A nanobody against the helical face of a lactose-specific IIA protein

The most distinctive residue at this site is a glycine in the middle of a helix. Having no side chain, it leaves room for a partner to lie close to the backbone, among cysteine, methionine and glutamate neighbors. The target is the lactose-specific IIA component of a phosphotransferase system (PTS) from the Terrabacteria group, and the binder is a nanobody of 118 residues. All structures and binding effects here come from computation, with nothing measured.

Target sequence: MKMTMEELNNICMEMICNAGEGRAKVFEALEEINNEDYDAAQKKLAEAQELLAEAHRIQFEKLMSPQNAGEEIPVSMLLMHAMDMTMVATSEHDMLQGVVSGRKGRK

Starting nanobody: EVQLVESGGGLVQPGRSLTLSCAASGFTVSNSLLGWYRQAPGKQRELVAAIDGDITAYADSVKGRFTISRDNAKNSIYLQMNSLRPEDTALYYCAAFEVKDGRYKAYWGQGTQVTVSS

The predicted pose of the binder on its target:
């Protein structure tokens, strides 16, 4: 069975939209860090984590799991973009989580 | 200043059509990730349709009935909603994801209500 390009594009756009919304929340947390409001920053990071976890879940359930079961997944630049955006946003989230955790520990 | 303003919502009977509009200012829609989301009372906000460049995507519940489009000259996006059902009743939001001043941001409109009822 081969996944169609239309199916792939829908999955990729779902990943991109979840990762994008999550990434926007990460940058809101950055603003709270700059305002030294670490409780607000933590709240924004938690909201971001839920959205980023959804993007990772979509990738696992709709791409990796079907591929492991023998479905052929097309190669596309949109898929590369979706995976890159998800990982970039996750990395940004994890870095800021470390900053917030470290600074709240000092107080 | 980035703004998104939705319009075109209303009360309609099942089976009818509506066109939602979203006028954007403060950025150019041609190269942005844009989407329509909806939120029914007591439910989570969900993606309905998205457009990025020439690629469009749709939630399974609206495929074949809804069409997202972009008019770069009017700096606007649209959602054509055909064969409306009561379960399409929701507050519909336009969203854009854009880098502004070195920061990645999501912009949301205020929403436009769509009610599908006899």
């Amino acid at each position: 069975m081969k996944m169609t390009m239309e199916e792939l594009n829908n999955i990729c756009m779902e990943m991109i939209c979840n990762a994008g919304e999550g990434r926007a929340k990460v940058f809101e947390a950055l603003e709270e860090i700059n305002n030294e409001d670490y409780d607000a920053a933590q709240k924004k990071l938690a909201e971001a984590q839920e959205l980023l976890a959804e993007a990772h879940r979509i990738q696992f359930e709709k791409l990796m799991s079907p591929q492991n079961a023998g479905e052929e997944i097309p190669v596309s630049m949109l898929l590369m973009h979706a995976m890159d955006m998800t990982m970039v946003a996750t990395s940004e989230h994890d870095m800021l989580q470390g900053v917030v955790s470290g600074r709240k520990g000092r107080k | 200043e980035v703004q998104l303003v939705e319009s075109g919502g209303g009360l309609v009977q099942p089976g009818r059509s509506l066109t939602l509009s979203c006028a954007a200012s403060g950025f150019t829609v041609s190269n942005s990730l844009l989407g329509w989301y909806r939120q029914a009372p007591g439910k989570q906000r969900e993606l309905v349709a998205a457009i990025d460049g020439d690629i469009t995507a749709y939630a399974d519940s609206v495929k074949g009935r809804f069409t997202i489009s972009r008019d770069n000259a009017k700096n606007s996006i649209y959602l054509q909603m055909n064969s409306l059902r009561p379960e399409d009743t929701a507050l519909y939001y336009c969203a854009a994801f854009e880098v502004k001043d070195g920061r990645y941001k999501a912009y949301w409109g205020q929403g436009t209500q769509v009610t599908v009822s006899s």

Numbering is sequential along each chain and follows no antibody scheme. At the start, the nanobody's Phe97 and Tyr104 in CDR3 cover that glycine, target Gly20. Binder Leu33 and Leu47 rest on target Cys17, while CDR2 meets target Asn9, Asn10, Met13 and Leu78. Binder Arg45 and Arg103 form salt bridges with target Glu21 and Glu31, respectively. Each design is compared with its parent, the best design up to that point.

Phe97Glu, in CDR3, makes the nanobody far less likely to bind, by the model. The parent's ring lies against target Gly20 and Glu21, whereas the mutant cannot be placed reliably. Glutamate probably both removes a flat packing surface and brings a negative charge next to that of Glu21.

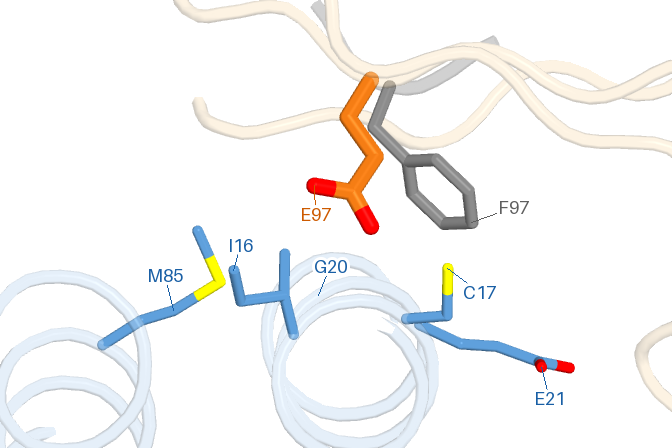
Phe97Glu near target Ile16, Cys17, Gly20, Glu21 and Met85, with the old side chain gray, the new one orange and target residues blue. Each close-up shows one of several predicted models, with close polar atoms joined by dashes; the text counts only contacts that most of the models share.

Thr56Val, in CDR2, leaves predicted affinity about the same. Either side chain only grazes target Asn10, so exchanging a hydroxyl for a methyl has little to act on. Binder Leu33 loses its contact with target Ile16 at no evident cost, and the parent stays.

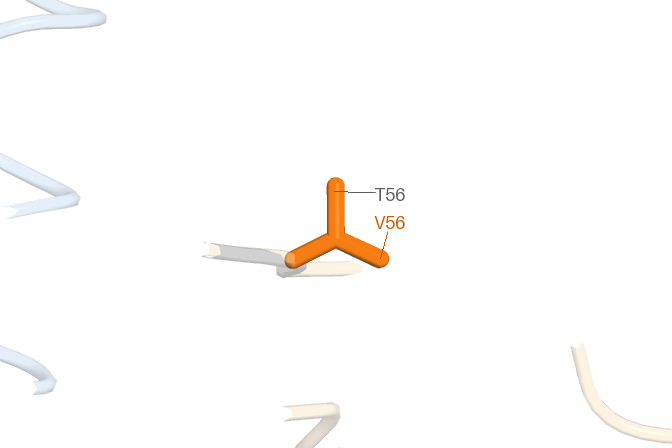
Thr56Val, with no target residue close enough to draw.

Ala106Val, in CDR3, is expected to help. Alanine scarcely reaches target Ala24, while valine packs against both Ala24 and Glu21, plausibly filling spare room. Nearby, binder Arg45 loses its salt bridge to Glu21, and framework Tyr37 now packs against that glutamate and hydrogen-bonds to it. Binder Phe97 gains target Cys17, while Leu33 loses target Ile16. The benefit may come from this whole rearrangement, and Val106 is carried forward.

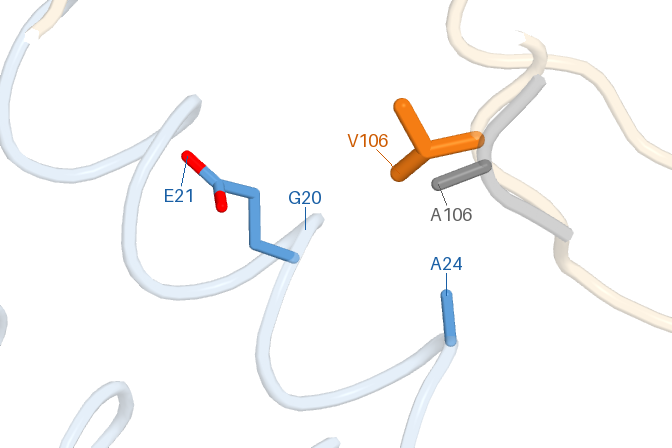
Ala106Val beside target Gly20, Glu21 and Ala24.

With Tyr104Phe, predicted affinity decreases sharply. Phenylalanine covers the same target residues as tyrosine (Gly20, Arg23, Ala24, Phe27 and Met85), and the bridge from binder Arg45 to target Glu21 even returns. The missing hydroxyl appears to matter, but the contacts do not show why.

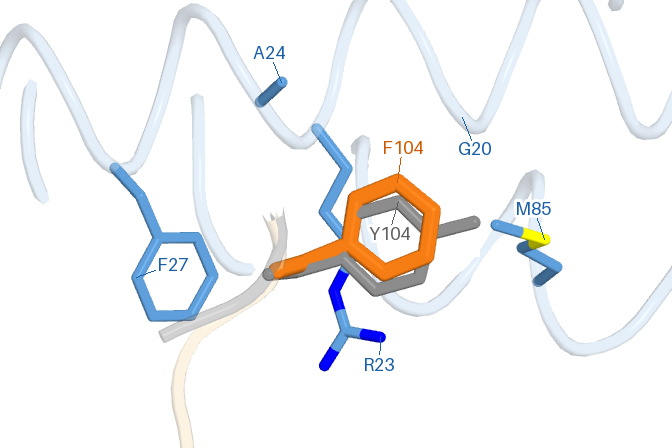
Tyr104Phe among target Gly20, Arg23, Ala24, Phe27 and Met85.

Ser32Lys/Asp52Leu is superior to the parent by the score. Position 32 in CDR1 has no lasting contact with the target in either form. Position 52 in CDR2 lies against target Met13 before and after, and leucine should suit that greasy side chain better than a carboxylate does. Binder Arg103 also gains packing against target Glu31. Leu52 offers the easier explanation, but neither mutation is tested alone, and both pass into the new parent.

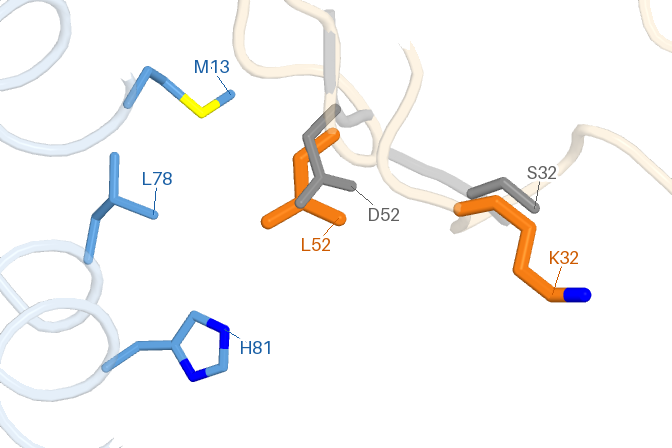
Ser32Lys/Asp52Leu, shown with target Met13, Leu78 and His81.

Leu33Gln, in CDR1, is expected to hurt badly. Leucine sits on target Cys17, but in the mutant the nanobody shifts, and glutamine hydrogen-bonds to target Gln59 and leans on Phe60. Binder Arg103 and Val106 lose their packing against target Glu31 and Glu21, respectively. A new hydrogen bond seems poor compensation for leaving the original nonpolar patch.

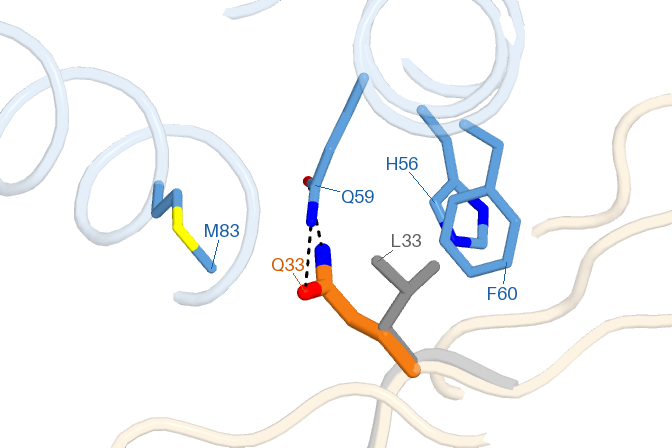
Leu33Gln with target His56, Gln59, Phe60 and Met83, the old binder laid onto the new pose.

The pair Ile55Pro/Gly102Glu is less likely to bind, by the model. In CDR2, isoleucine spans target Asn9 and Leu78, while proline keeps only Leu78. Position 102 in CDR3 just brushes target Phe27 either way. Proline's shorter reach or constrained backbone could be responsible, though the glutamate's share cannot be separated out.

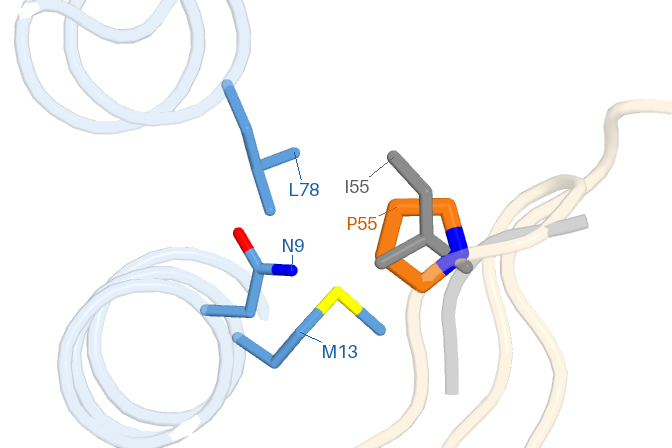
Ile55Pro near target Asn9, Met13 and Leu78.

For Leu33Asn, predicted affinity decreases steeply. The nanobody adopts a different pose, and where leucine rests firmly on target Cys17, asparagine only skims Ile16 and Cys17. The two side chains are similar in size, which suggests that a polar amide is a poor match for this patch.

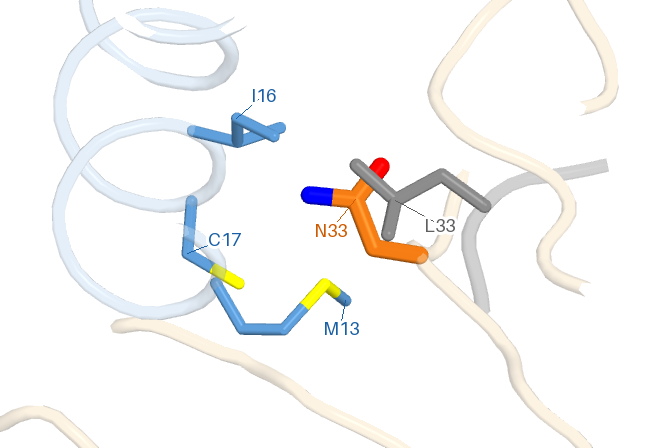
Leu33Asn beside target Met13, Ile16 and Cys17.

Leu33Phe is far inferior by the score. The ring keeps target Cys17 and adds Met13 and Ile16. Binder Val106 also picks up target Ala24, although Arg103 stops packing against target Glu31. These contacts do not account for so large a drop. Together with the amide results, it suggests that the position needs leucine's shape as well as its nonpolar character.

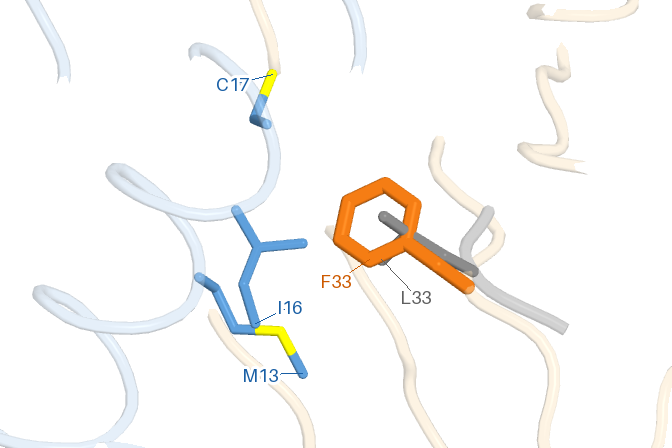
Leu33Phe beside target Met13, Ile16 and Cys17.

By the model, Tyr104Lys is much less likely to bind. Tyrosine spreads across target Gly20, Arg23, Ala24, Phe27 and Met85, while the lysine design finds no dependable pose. A flexible charged chain is presumably a poor substitute for a broad ring, especially beside the positive charge of Arg23.

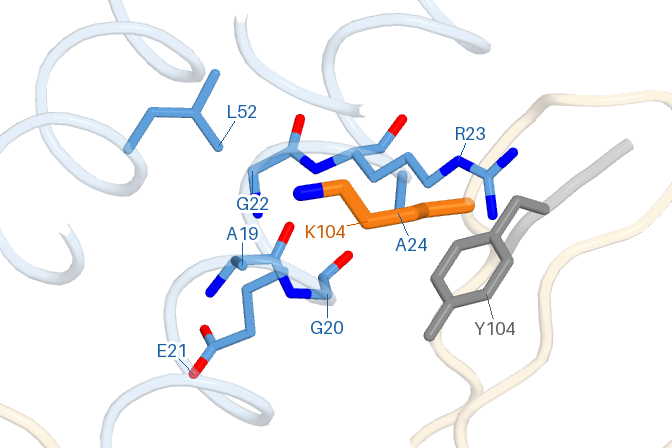
Tyr104Lys laid onto the parent's pose, with target residues including Gly20, Glu21, Arg23 and Ala24.

Gly102Tyr is expected to make little difference. Despite its bulk, tyrosine has only the same glancing contact with target Phe27 as glycine. This part of CDR3 seems to lie at the rim of the interface, and the parent keeps its glycine.

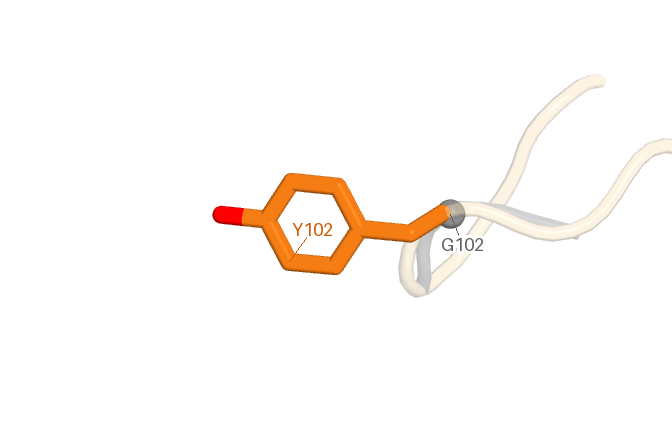
Gly102Tyr, with no target residue near enough to show.

With Ala57Gly, in CDR2, predicted affinity increases. Alanine presses on target Asn10 and Met13, whereas glycine only lightly touches Asn9, Asn10 and Met13, so added packing at this position is not the explanation. Removing the methyl may relieve crowding or let the backbone settle more comfortably against the helix. Gly57 joins the parent.

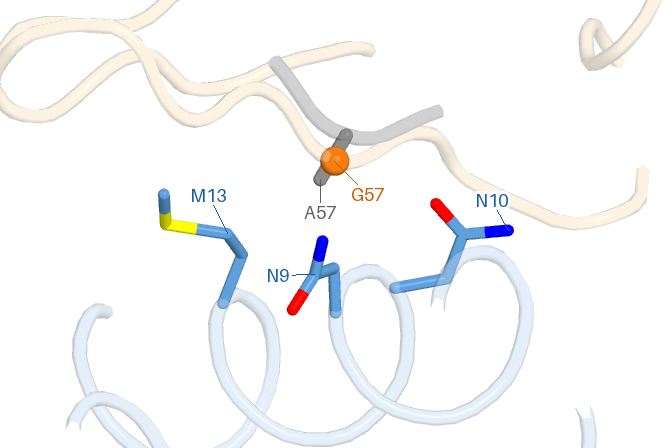
Ala57Gly facing target Asn9, Asn10 and Met13.

Arg103Lys, in CDR3, is level with the parent by the score. Lysine preserves both the packing and the salt bridge with target Glu31, as one long, positively charged side chain often can for another. Arginine stays.

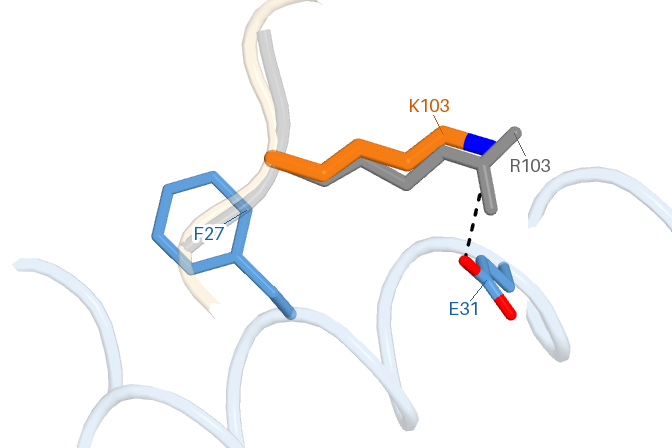
Arg103Lys with target Phe27 and Glu31.

Gly102Ser/Lys105Asn is about as likely to bind as the parent, by the model. Both CDR3 positions remain marginal, 102 near target Phe27 and 105 near target Ala24. Binder Val106 trades target Glu21 for Ala24, and Arg103 loses its packing on target Glu31, with no clear net effect. Neither mutation is kept.

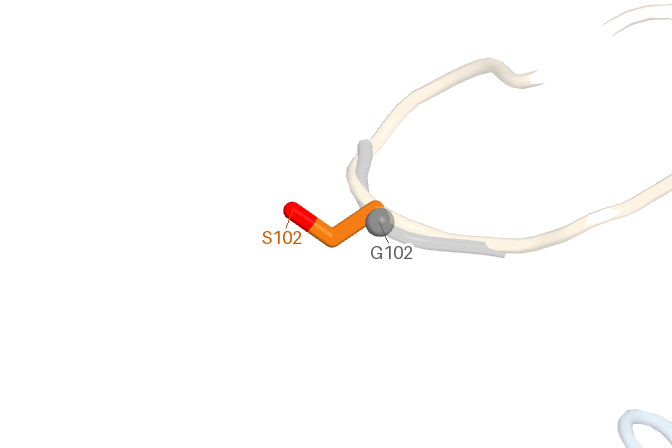
Gly102Ser, with no target residue within drawing distance.

After Arg103Ser, predicted affinity is essentially unchanged. Serine gives up the salt bridge and packing with target Glu31 and merely brushes Phe27, while binder Val106 loses target Glu21. The bridge therefore seems to contribute little, as is common when charged groups can be satisfied by water instead. The parent is retained.

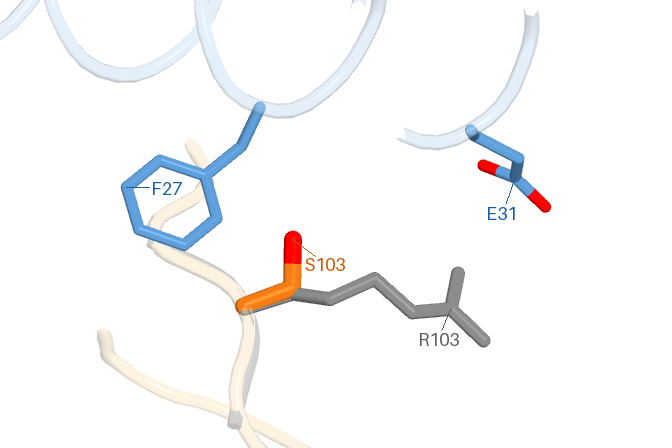
Arg103Ser with target Phe27 and Glu31.

Tyr58Trp/Tyr104Phe is expected to hurt. In CDR2, tryptophan keeps the backbone hydrogen bond to target Asn10 and adds packing against Glu6 and Asn10. Phenylalanine at 104 loses target Met85 but holds tyrosine's other contacts. Since Tyr104Phe alone is damaging in an earlier parent, it is the likelier cause, and the value of Trp58 by itself remains unknown.

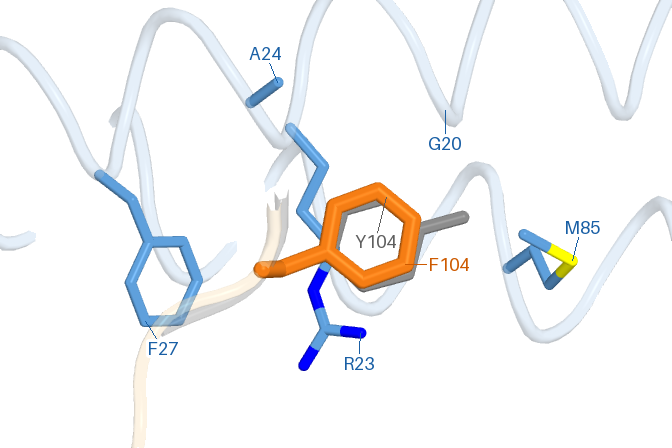
Tyr104Phe in the paired design, among target Gly20, Arg23, Ala24, Phe27 and Met85.

By the score, Leu33Trp/Gly57Trp is greatly inferior. Trp33 touches target Ile16 and Cys17, as leucine does in this parent, and Trp57 replaces glycine's light touch with packing on target Asn10, Met13 and Glu14. Binder Phe97 gains target Ile16 and Met85, and Tyr104 gains a hydrogen bond to the backbone of target Gly20. However, binder Tyr58 loses its backbone hydrogen bond to Asn10, Ala50 comes off Met13, and Val106 comes off target Glu21. The large rings may wedge CDR2 out of place, though neither can be blamed alone.

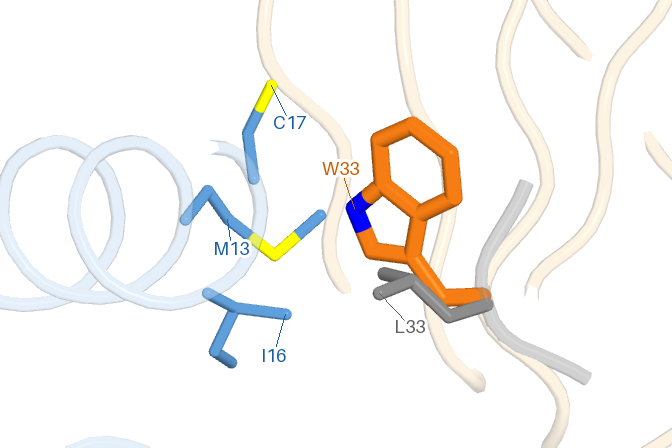
Leu33Trp beside target Met13, Ile16 and Cys17.

Ala50Met/Ile55Trp, both in CDR2, brings a large decrease in predicted affinity. In the parent, Ala50 meets target Met13, and Ile55 meets target Asn9, Met13 and Leu78. The mutant docks differently, with methionine on Met13 and Leu78 and tryptophan over at target His81. The combined bulk is probably more than the space around Met13 can accept.

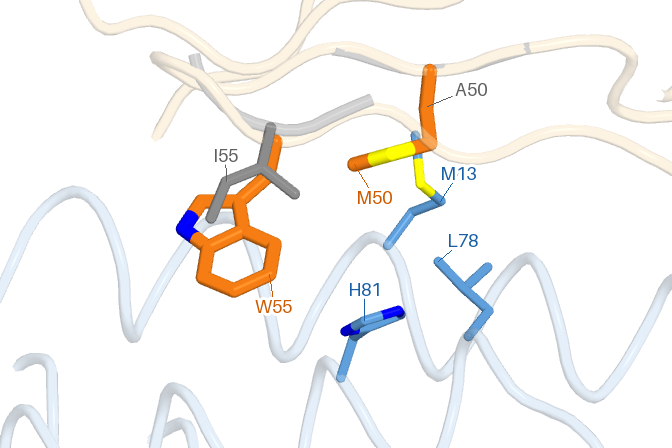
Ala50Met/Ile55Trp with target Met13, Leu78 and His81, the old binder laid onto the new pose.

The best design overall is Ser32Lys/Asp52Leu/Ala57Gly/Ala106Val. By the model it is far more likely to bind than the starting nanobody, and its interface is predicted with confidence.

Final sequence: EVQLVESGGGLVQPGRSLTLSCAASGFTVSNKLLGWYRQAPGKQRELVAAILGDITGYADSVKGRFTISRDNAKNSIYLQMNSLRPEDTALYYCAAFEVKDGRYKVYWGQGTQVTVSS

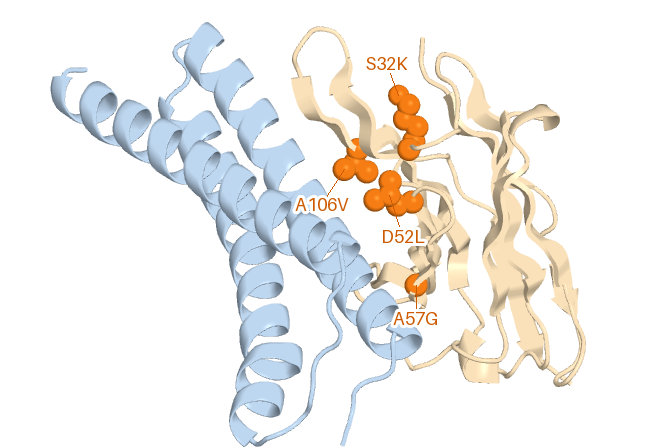
The whole final complex, with the target pale blue, the binder pale orange and side chains that differ from the start as orange spheres.

Against this target, the predictions favor aromatic rings over Gly20, supplied by binder Phe97 and Tyr104, with tyrosine specifically preferred at 104. Target Cys17 is best met by a medium aliphatic side chain, binder Leu33, alongside framework Leu47. Near target Glu21, valine is preferred to alanine at binder position 106, and Tyr37 provides a hydrogen bond. Around target Met13, the favored CDR2 is compact and largely nonpolar: Ala50, Ile55 and Gly57, plus Leu52, whose benefit is seen only together with Lys32. Binder Tyr58 adds a backbone hydrogen bond to target Asn10.

The predictions argue against glutamate at binder position 97, lysine or phenylalanine at 104, and amides or aromatic rings at 33. Less certainly, since the evidence comes from paired mutations, they disfavor proline at 55 and extra bulk at 50, 55 and 57. Positions 56, 102, 103 and 105 tolerate substitution, even at the cost of the salt bridge to target Glu31. Throughout, the model favors a close fit along the central helix over larger side chains that simply touch more of the target.